A binder for this site on PqqD, the coenzyme PQQ synthesis protein D from Clostridium, faces a mixed chemical problem. Helices and neighboring strands and loops present aliphatic and aromatic side chains right beside amides and carboxylates. Covering the nonpolar groups is generally favorable, but any polar group buried along with them gives up its water and needs a new partner.

The target sequence, which may be one domain of the protein, is: MEFQNQQLVKWECNNWYIREDKLIQICTQDGGSVILNPVFSNIWVNINYEITLEELWNKVKDSVTWNQFENTIEELKLYNLIYIIDVEDEFNLIFG

The starting binder is a nanobody with this sequence: EVQLVESGGGLVQAGGSLRLSCVASGIKNYFGILAWYRQPPGNERDWVATIIVKKTTYADSVKGRFTVSRDNAKNTLYLQMNSLEPEDTATYYCWDEDWGIWGQGTLVTVSS

Predicted complex (target, then binder):
């Protein structure tokens, strides 16, 4: 994964909390849940609703490797827990 | 508690095949960077293969012979080993980089 034009990372699911063990638990609408591993949890909280992909990496690069970061983003996308939008695409959606 | 348990090791003749499994327990949905390592008798633990979401990488000594895959529904990592050679004899360990945990290992012995 390489950083492309300004891309925003956004939480897809907003029903989550920090557990006592400091891991993130995301609650699904069907009453189920997903518990994120320590690396995923660290990256998740740093999204803080929305953030550019590059800025997110800069916030976590001292605590996670690039491979961990890339994998976390791809898996969270795959399971529809986050989504990524190009800043220009978001602008076009608003004014287009 | 998250734990990794390897299985599928055993004795096999050179040229043969084995499939190792690593089952994660203690969580409902398993995500993360998963890898296989191996420790030949009397030697250091060596990296074998890593899987990062549909992306795999391999040590040169096993490329074309070993395939790593995972089944997220079963929380299981696999190592398919083909064309086994005596130098592949080792205890094989599963590693989860995100949790920072090792499995107990499963012994593979390749006879000539």
């Amino acid at each position: 994964m390489e950083f492309q034009n300004q891309q925003l990372v956004k939480w897809e699911c907003n029903n989550w909390y920090i557990r006592e063990d400091k891991l993130i638990q995301i609650c699904t609408q069907d009453g189920g849940s997903v518990i994120l591993n320590p690396v995923f949890s660290n990256i998740w909280v740093n999204i803080n609703y929305e953030i550019t992909l590059e800025e997110l990496w800069n916030k976590v690069k001292d605590s996670v490797t690039w491979n961990q970061f890339e994998n976390t983003i791809e898996e969270l996308k795959l399971y529809n827990l986050i989504y990524i939008i190009d800043v220009e695409d978001e602008f076009n959606l608003i004014f287009g | 508690e998250v734990q990794l348990v390897e299985s599928g090791g055993g004795l096999v003749q050179a040229g043969g095949s084995l499939r190792l499994s690593c089952v994660a327990s203690g969580i409902k949905n398993y995500f993360g960077i998963l890898a296989w390592y191996r420790q030949p008798p009397g030697n250091e633990r060596d990296w074998v293969a890593t899987i990062i979401v549909k992306k795999t990488t391999y040590a040169d000594s096993v490329k074309g012979r070993f395939t790593v895959s995972r089944d997220n529904a079963k929380n299981t990592l696999y190592l398919q080993m083909n064309s086994l050679e005596p130098e592949d004899t080792a205890t094989y360990y599963c590693w989860d980089e995100d949790w920072g945990i090792w499995g107990q290992g499963t012994l593979v012995t390749v006879s000539s």

Residues are numbered sequentially along each chain, without an antibody numbering scheme. All structures here are computed, and each mutation's effect is inferred from how a predictive model rates the interface, so nothing is measured.

At the start, the binder's CDR1 lays Phe31 on the target's Phe40, Glu75 and Tyr79, while Gly32 and Ile33 meet the helical stretch from Asn67 to Glu75. CDR2 and the framework add contacts along that stretch and at Tyr79. In CDR3, Asp98 and Trp99 gather around the target's Asn37. Each round mutates one binder residue in the running best, which is initially this design.

Round 1 puts aspartate in place of Thr57 in CDR2, and the design ranks about the same. Neither side chain holds a steady contact with the target, so the added charge presumably faces solvent. The starting design remains the running best.

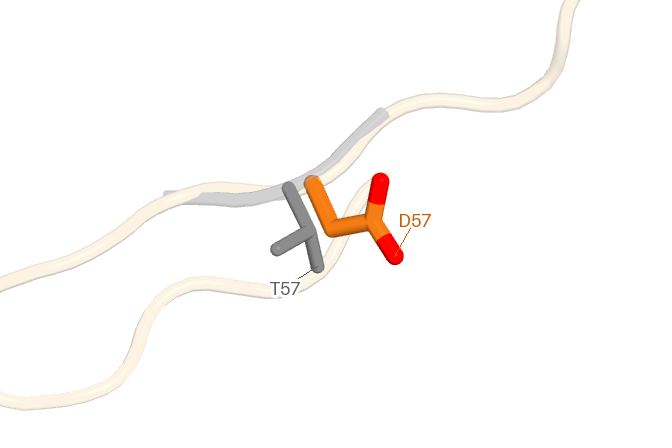
Aspartate in place of Thr57, with no target residue close enough to draw; in the close-ups the old side chain is gray, the new one orange and target residues blue. Only one of the repeated predictions is pictured each time, with dashes for its possible hydrogen bonds; the discussion ignores those that don't recur across predictions.

With methionine in place of Asn29 in CDR1, round 2 ranks better. Asparagine only grazes the target's Ser33, Val34 and Ile35, and the flexible, nonpolar methionine has no lasting contact at all, so the contacts do not explain the gain. Met29 is carried forward into the new running best.

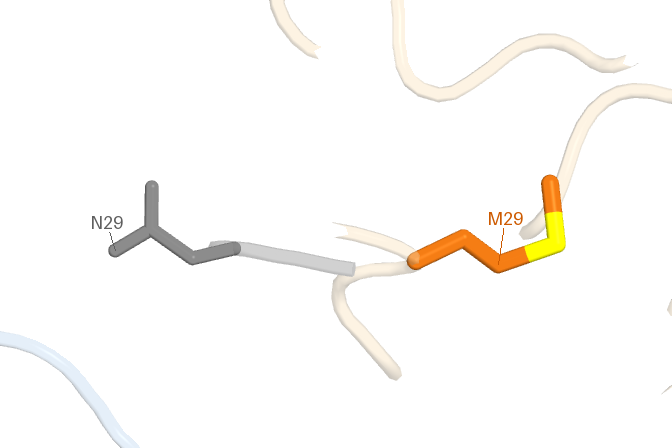
Methionine in place of Asn29, with the old binder laid onto the new pose and no target residue near enough to show.

Round 3 tries asparagine in place of Gly32 in CDR1 and ranks far worse. The glycine backbone hydrogen-bonds to the target's Glu75, whereas the mutant cannot be placed on the target with confidence. A side chain may not fit so close to the helix, or the loop may need backbone angles that suit glycine best.

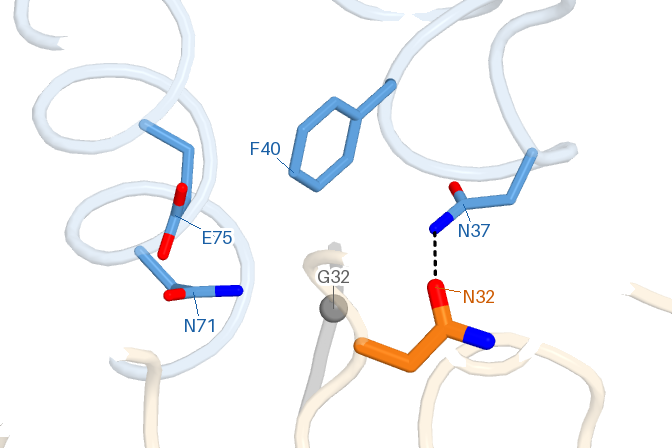
Asparagine in place of Gly32, with the target's Asn37, Phe40, Asn71 and Glu75.

Next door, valine in place of Ile33 leaves the ranking essentially unchanged in round 4. Isoleucine rests against the target's Asn67, Gln68 and Asn71, and the shorter valine no longer reaches Asn71. The binder also loses Gly32's bond to Glu75 and Phe31's contact with Tyr79, but its Tyr30 settles onto the target's Phe40, Tyr79 and Leu81. These shifts may offset one another. The running best keeps Ile33.

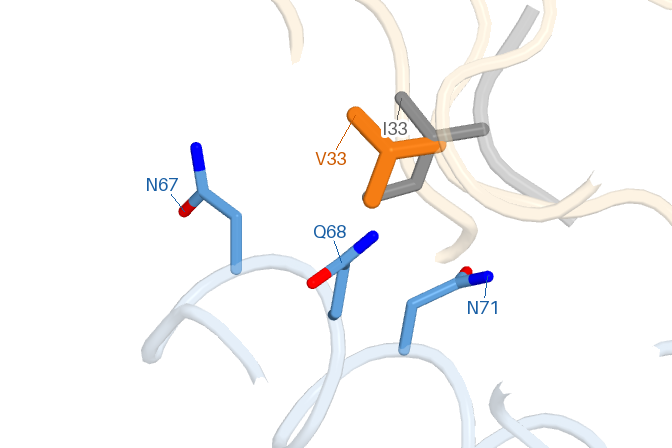
Valine in place of Ile33, beside the target's Asn67, Gln68 and Asn71.

Glutamate in place of Ile33, in round 5, ranks far worse. Where isoleucine lies against the target's amides, the mutant yields no reliable docked arrangement. The likely cost is stripping water from a carboxylate in a spot with no positive partner, near the target's acidic Glu74 and Glu75.

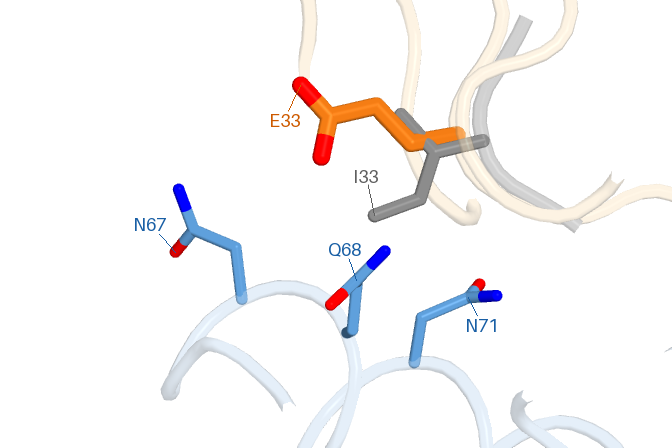
Glutamate in place of Ile33, with the target's Asn67, Gln68 and Asn71.

Round 6 brings tyrosine in place of Ile33, and this too ranks far worse. The ring touches the target's Asn67 and Gln68 but misses Asn71, and the binder's Gly32 loses its bond to Glu75. Valine gives up those same contacts without penalty, so the trouble more plausibly lies in accommodating a bulky ring.

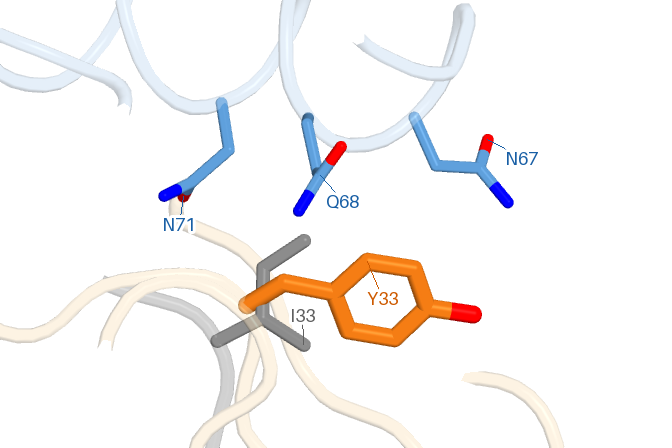
Tyrosine in place of Ile33, near the target's Asn67, Gln68 and Asn71.

In CDR3, asparagine in place of Asp98 makes round 7 rank far worse. Aspartate hydrogen-bonds to the target's Asn37 and Gln68 and lies against Asn37 and Val39. Asparagine keeps the packing but trades those bonds for one to Asn71, while the binder's Ile52 picks up the target's Asn67. Since the two side chains are nearly the same shape, the result points to the carboxylate, a strong acceptor for amide NH groups.

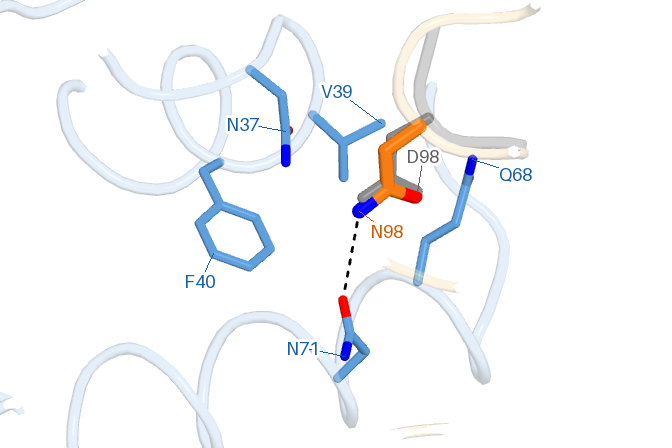
Asparagine in place of Asp98, among the target's Asn37, Val39, Phe40, Gln68 and Asn71.

Round 8 places proline in place of Gly32, and the design ranks far worse, with no trustworthy pose. Proline has no backbone NH to offer the target's Glu75, and its ring restricts the loop. Asparagine retains that NH and also fares badly, so space or backbone shape is probably the shared problem.

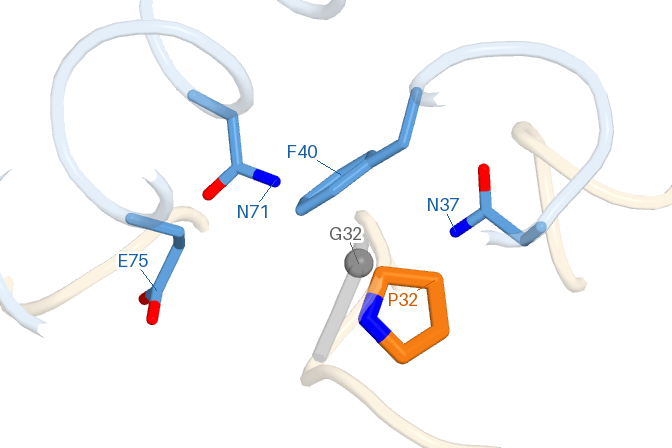
Proline in place of Gly32, with the target's Asn37, Phe40, Asn71 and Glu75.

Lysine in place of Asp98 ranks far worse in round 9, and the model finds no convincing way to dock it. A short acceptor has become a long, positively charged donor, which seems ill suited to aspartate's bonds with the target's Asn37 and Gln68.

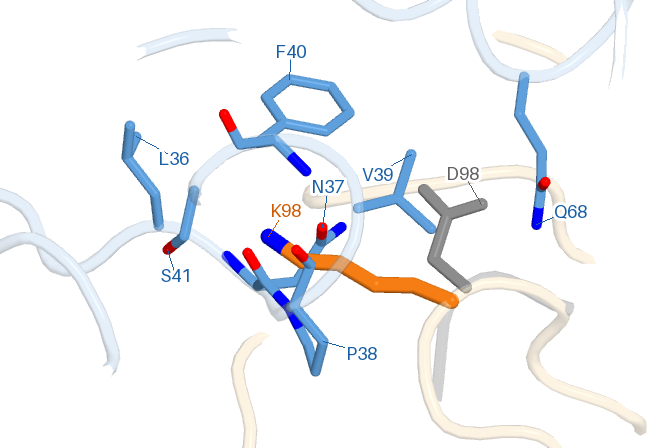
Lysine in place of Asp98, laid onto the earlier design's pose, with the target's Leu36 through Ser41 and Gln68.

For round 10, alanine in place of Phe31 in CDR1 ranks about level with the running best. Phenylalanine covers the target's Val34, Phe40, Glu75 and Tyr79, while alanine retains only Phe40 and Glu75. However, the binder's Met29 now lies on Phe40, Tyr79 and Leu81. As with Tyr30 in round 4, a neighbor appears to take over the hydrophobic patch, so a well-packed ring can still be dispensable. Phe31 stays.

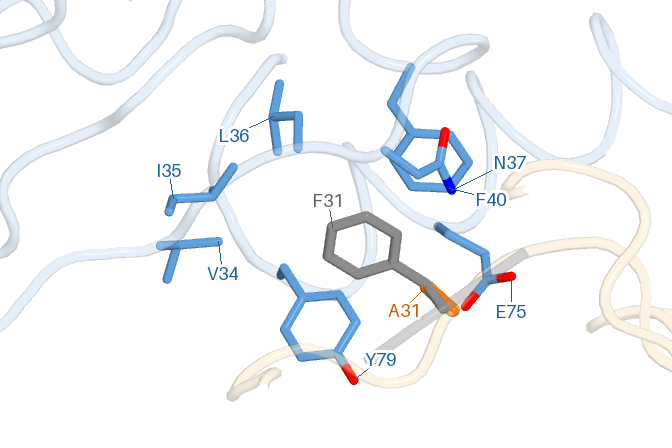
Alanine in place of Phe31, with the target's Val34 through Asn37, Phe40, Glu75 and Tyr79.

Round 11, with leucine in place of Ile33, ranks worse. Leucine keeps the target's Asn67 and Gln68 and loses Asn71, just as valine does, so the contacts alone do not separate them. Isoleucine and valine both branch at the beta carbon, while leucine branches farther out, which suggests that shape near the backbone matters as well as hydrophobicity.

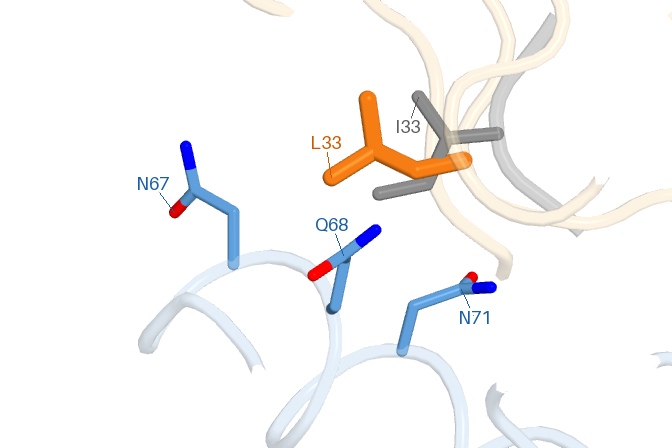
Leucine in place of Ile33, against the target's Asn67, Gln68 and Asn71.

Glycine in place of Tyr30 in CDR1 also ranks worse, in round 12. Neither residue touches the target steadily, yet the neighbors move. The binder's Met29 gains the target's Val34 and Tyr79, Phe31 lets go of Tyr79, and Gly32 loses its bond to Glu75. The ring may help hold the loop in shape, which a flexible glycine would not do.

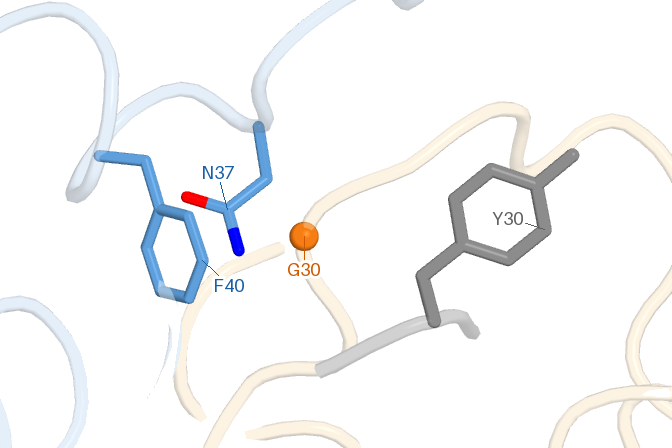
Glycine in place of Tyr30, with the old binder laid onto the new pose and the target's Asn37 and Phe40.

In round 13, glutamate in place of Tyr30 ranks far worse. Tyrosine has no stable contact, and glutamate merely brushes the target's Glu75 and Tyr79. Repulsion from Glu75, added to the loss of the ring, is a plausible cause, though such faint contacts cannot establish it.

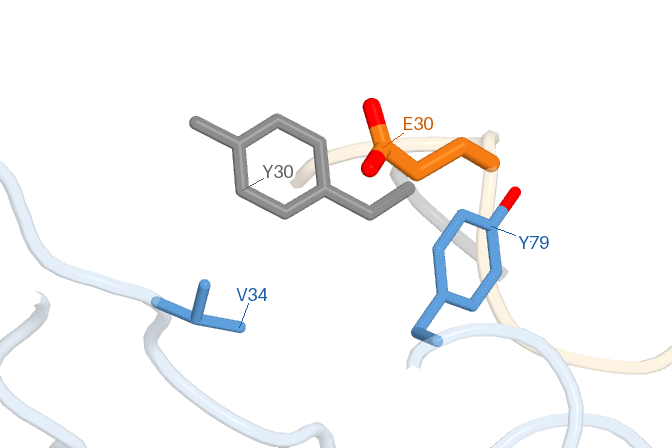
Glutamate in place of Tyr30, with the target's Val34 and Tyr79.

The design ranks far worse in round 14, which has glycine in place of Trp99 in CDR3. The broad indole covers the target's Leu23, Asn37 and Pro38, whereas glycine hardly reaches even Pro38. The binder's Met29 gains Val34 and Tyr79 on the target, but that apparently cannot make up for the uncovered surface.

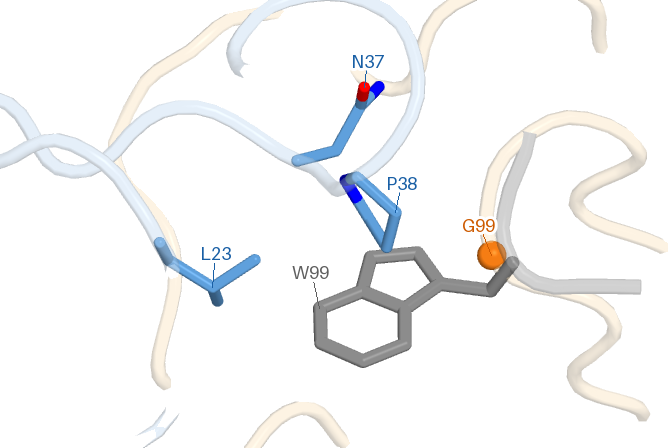
Glycine in place of Trp99, with the target's Leu23, Asn37 and Pro38.

Round 15 tests isoleucine in place of Asp98, which ranks far worse and leaves the pose uncertain. A hydrocarbon might seem a match for the target's Val39, but it cannot accept hydrogen bonds from Asn37 and Gln68.

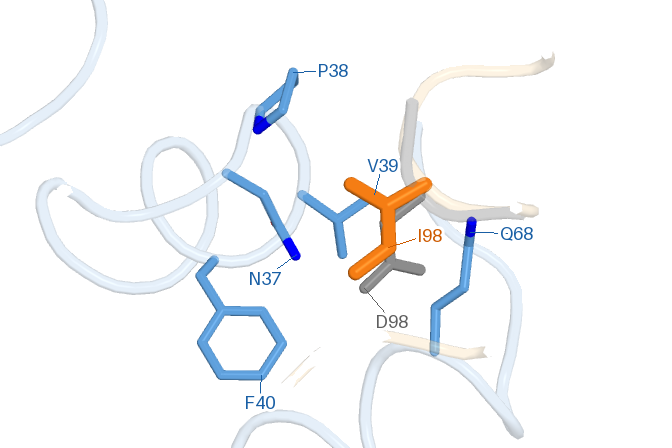
Isoleucine in place of Asp98, laid onto the earlier design's pose, with the target's Asn37 through Phe40 and Gln68.

Leucine in place of Asp98, in round 16, likewise ranks far worse and has no dependable pose. Leucine branches at the same carbon as aspartate but lacks its oxygens. Together with the other replacements, this suggests that the target's amides call for the carboxylate itself.

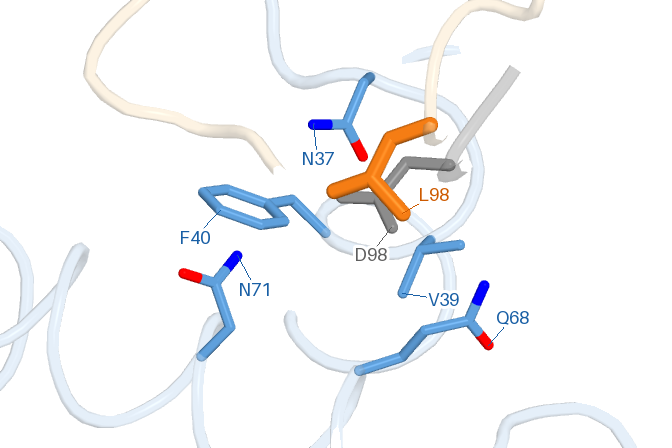
Leucine in place of Asp98, with the target's Asn37, Val39, Phe40, Gln68 and Asn71.

Round 17 introduces tryptophan in place of Tyr30 and ranks better. Tyrosine has no steady contact and tryptophan only skims the target's Glu75, while the binder's Met29 comes to rest on Val34 and Tyr79. Those methionine contacts also appear with glycine at position 30, so they cannot be the whole explanation. The larger ring may support the loop in a way that permits them without sacrificing others. Trp30 joins Met29 in the running best.

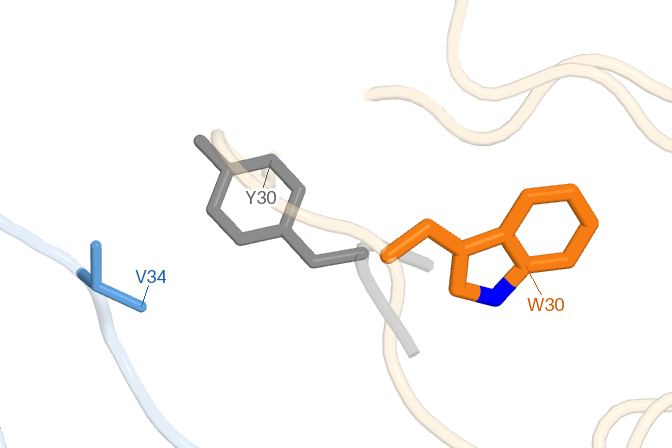
Tryptophan in place of Tyr30, with the target's Val34.

With asparagine in place of Ile33, round 18 ranks far worse. The amide touches the target's Gln68 and Asn71 and even hydrogen-bonds to Asn71, but gives up Asn67. In CDR2, Val53 loses the target's Glu75, and Lys54 loses its packing and salt bridge with Glu74. The new bond seems a poor trade for isoleucine's fit, and Ile33 is retained.

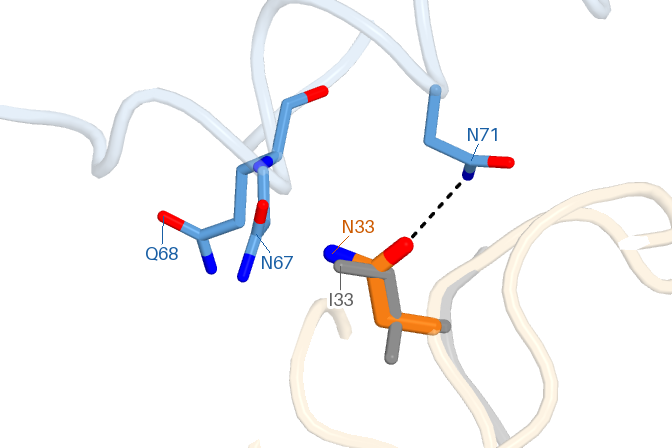
Asparagine in place of Ile33, beside the target's Asn67, Gln68 and Asn71.

The best design overall comes from round 17, with methionine in place of Asn29 and tryptophan in place of Tyr30. It ranks far better than the start, and its interface is predicted with confidence.

Its sequence is: EVQLVESGGGLVQAGGSLRLSCVASGIKMWFGILAWYRQPPGNERDWVATIIVKKTTYADSVKGRFTVSRDNAKNTLYLQMNSLEPEDTATYYCWDEDWGIWGQGTLVTVSS

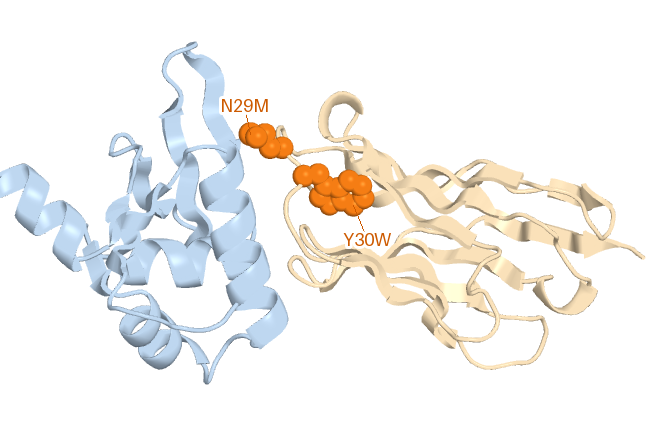
The whole final complex, with the target pale blue, the binder pale orange and the side chains that differ from the start as orange spheres.

The predictions favor a binder that keeps a carboxylate at position 98 for the target's Asn37 and Gln68, and a broad ring at 99 over Leu23 and Pro38. They favor glycine at 32, close to Glu75, and a beta-branched hydrophobic residue at 33, isoleucine or valine, against Asn67 and Gln68.

The target's patch around Val34, Phe40 and Tyr79 is more accommodating, and is covered here by the binder's Met29 and Phe31, though alanine is tolerated at 31. Position 30 does best with a large aromatic residue, probably for indirect reasons. The binder's Val53 backbone bonds to Asn71, Lys54 and Arg70 pair with Glu74 and Glu75, and Asn72 bonds to Tyr79, but no round mutates these positions.

For predicted binding, the changes to avoid are a neutral or positive residue at 98, glycine at 99, a side chain at 32, a polar, bulky or differently branched residue at 33, and glycine or an acid at 30.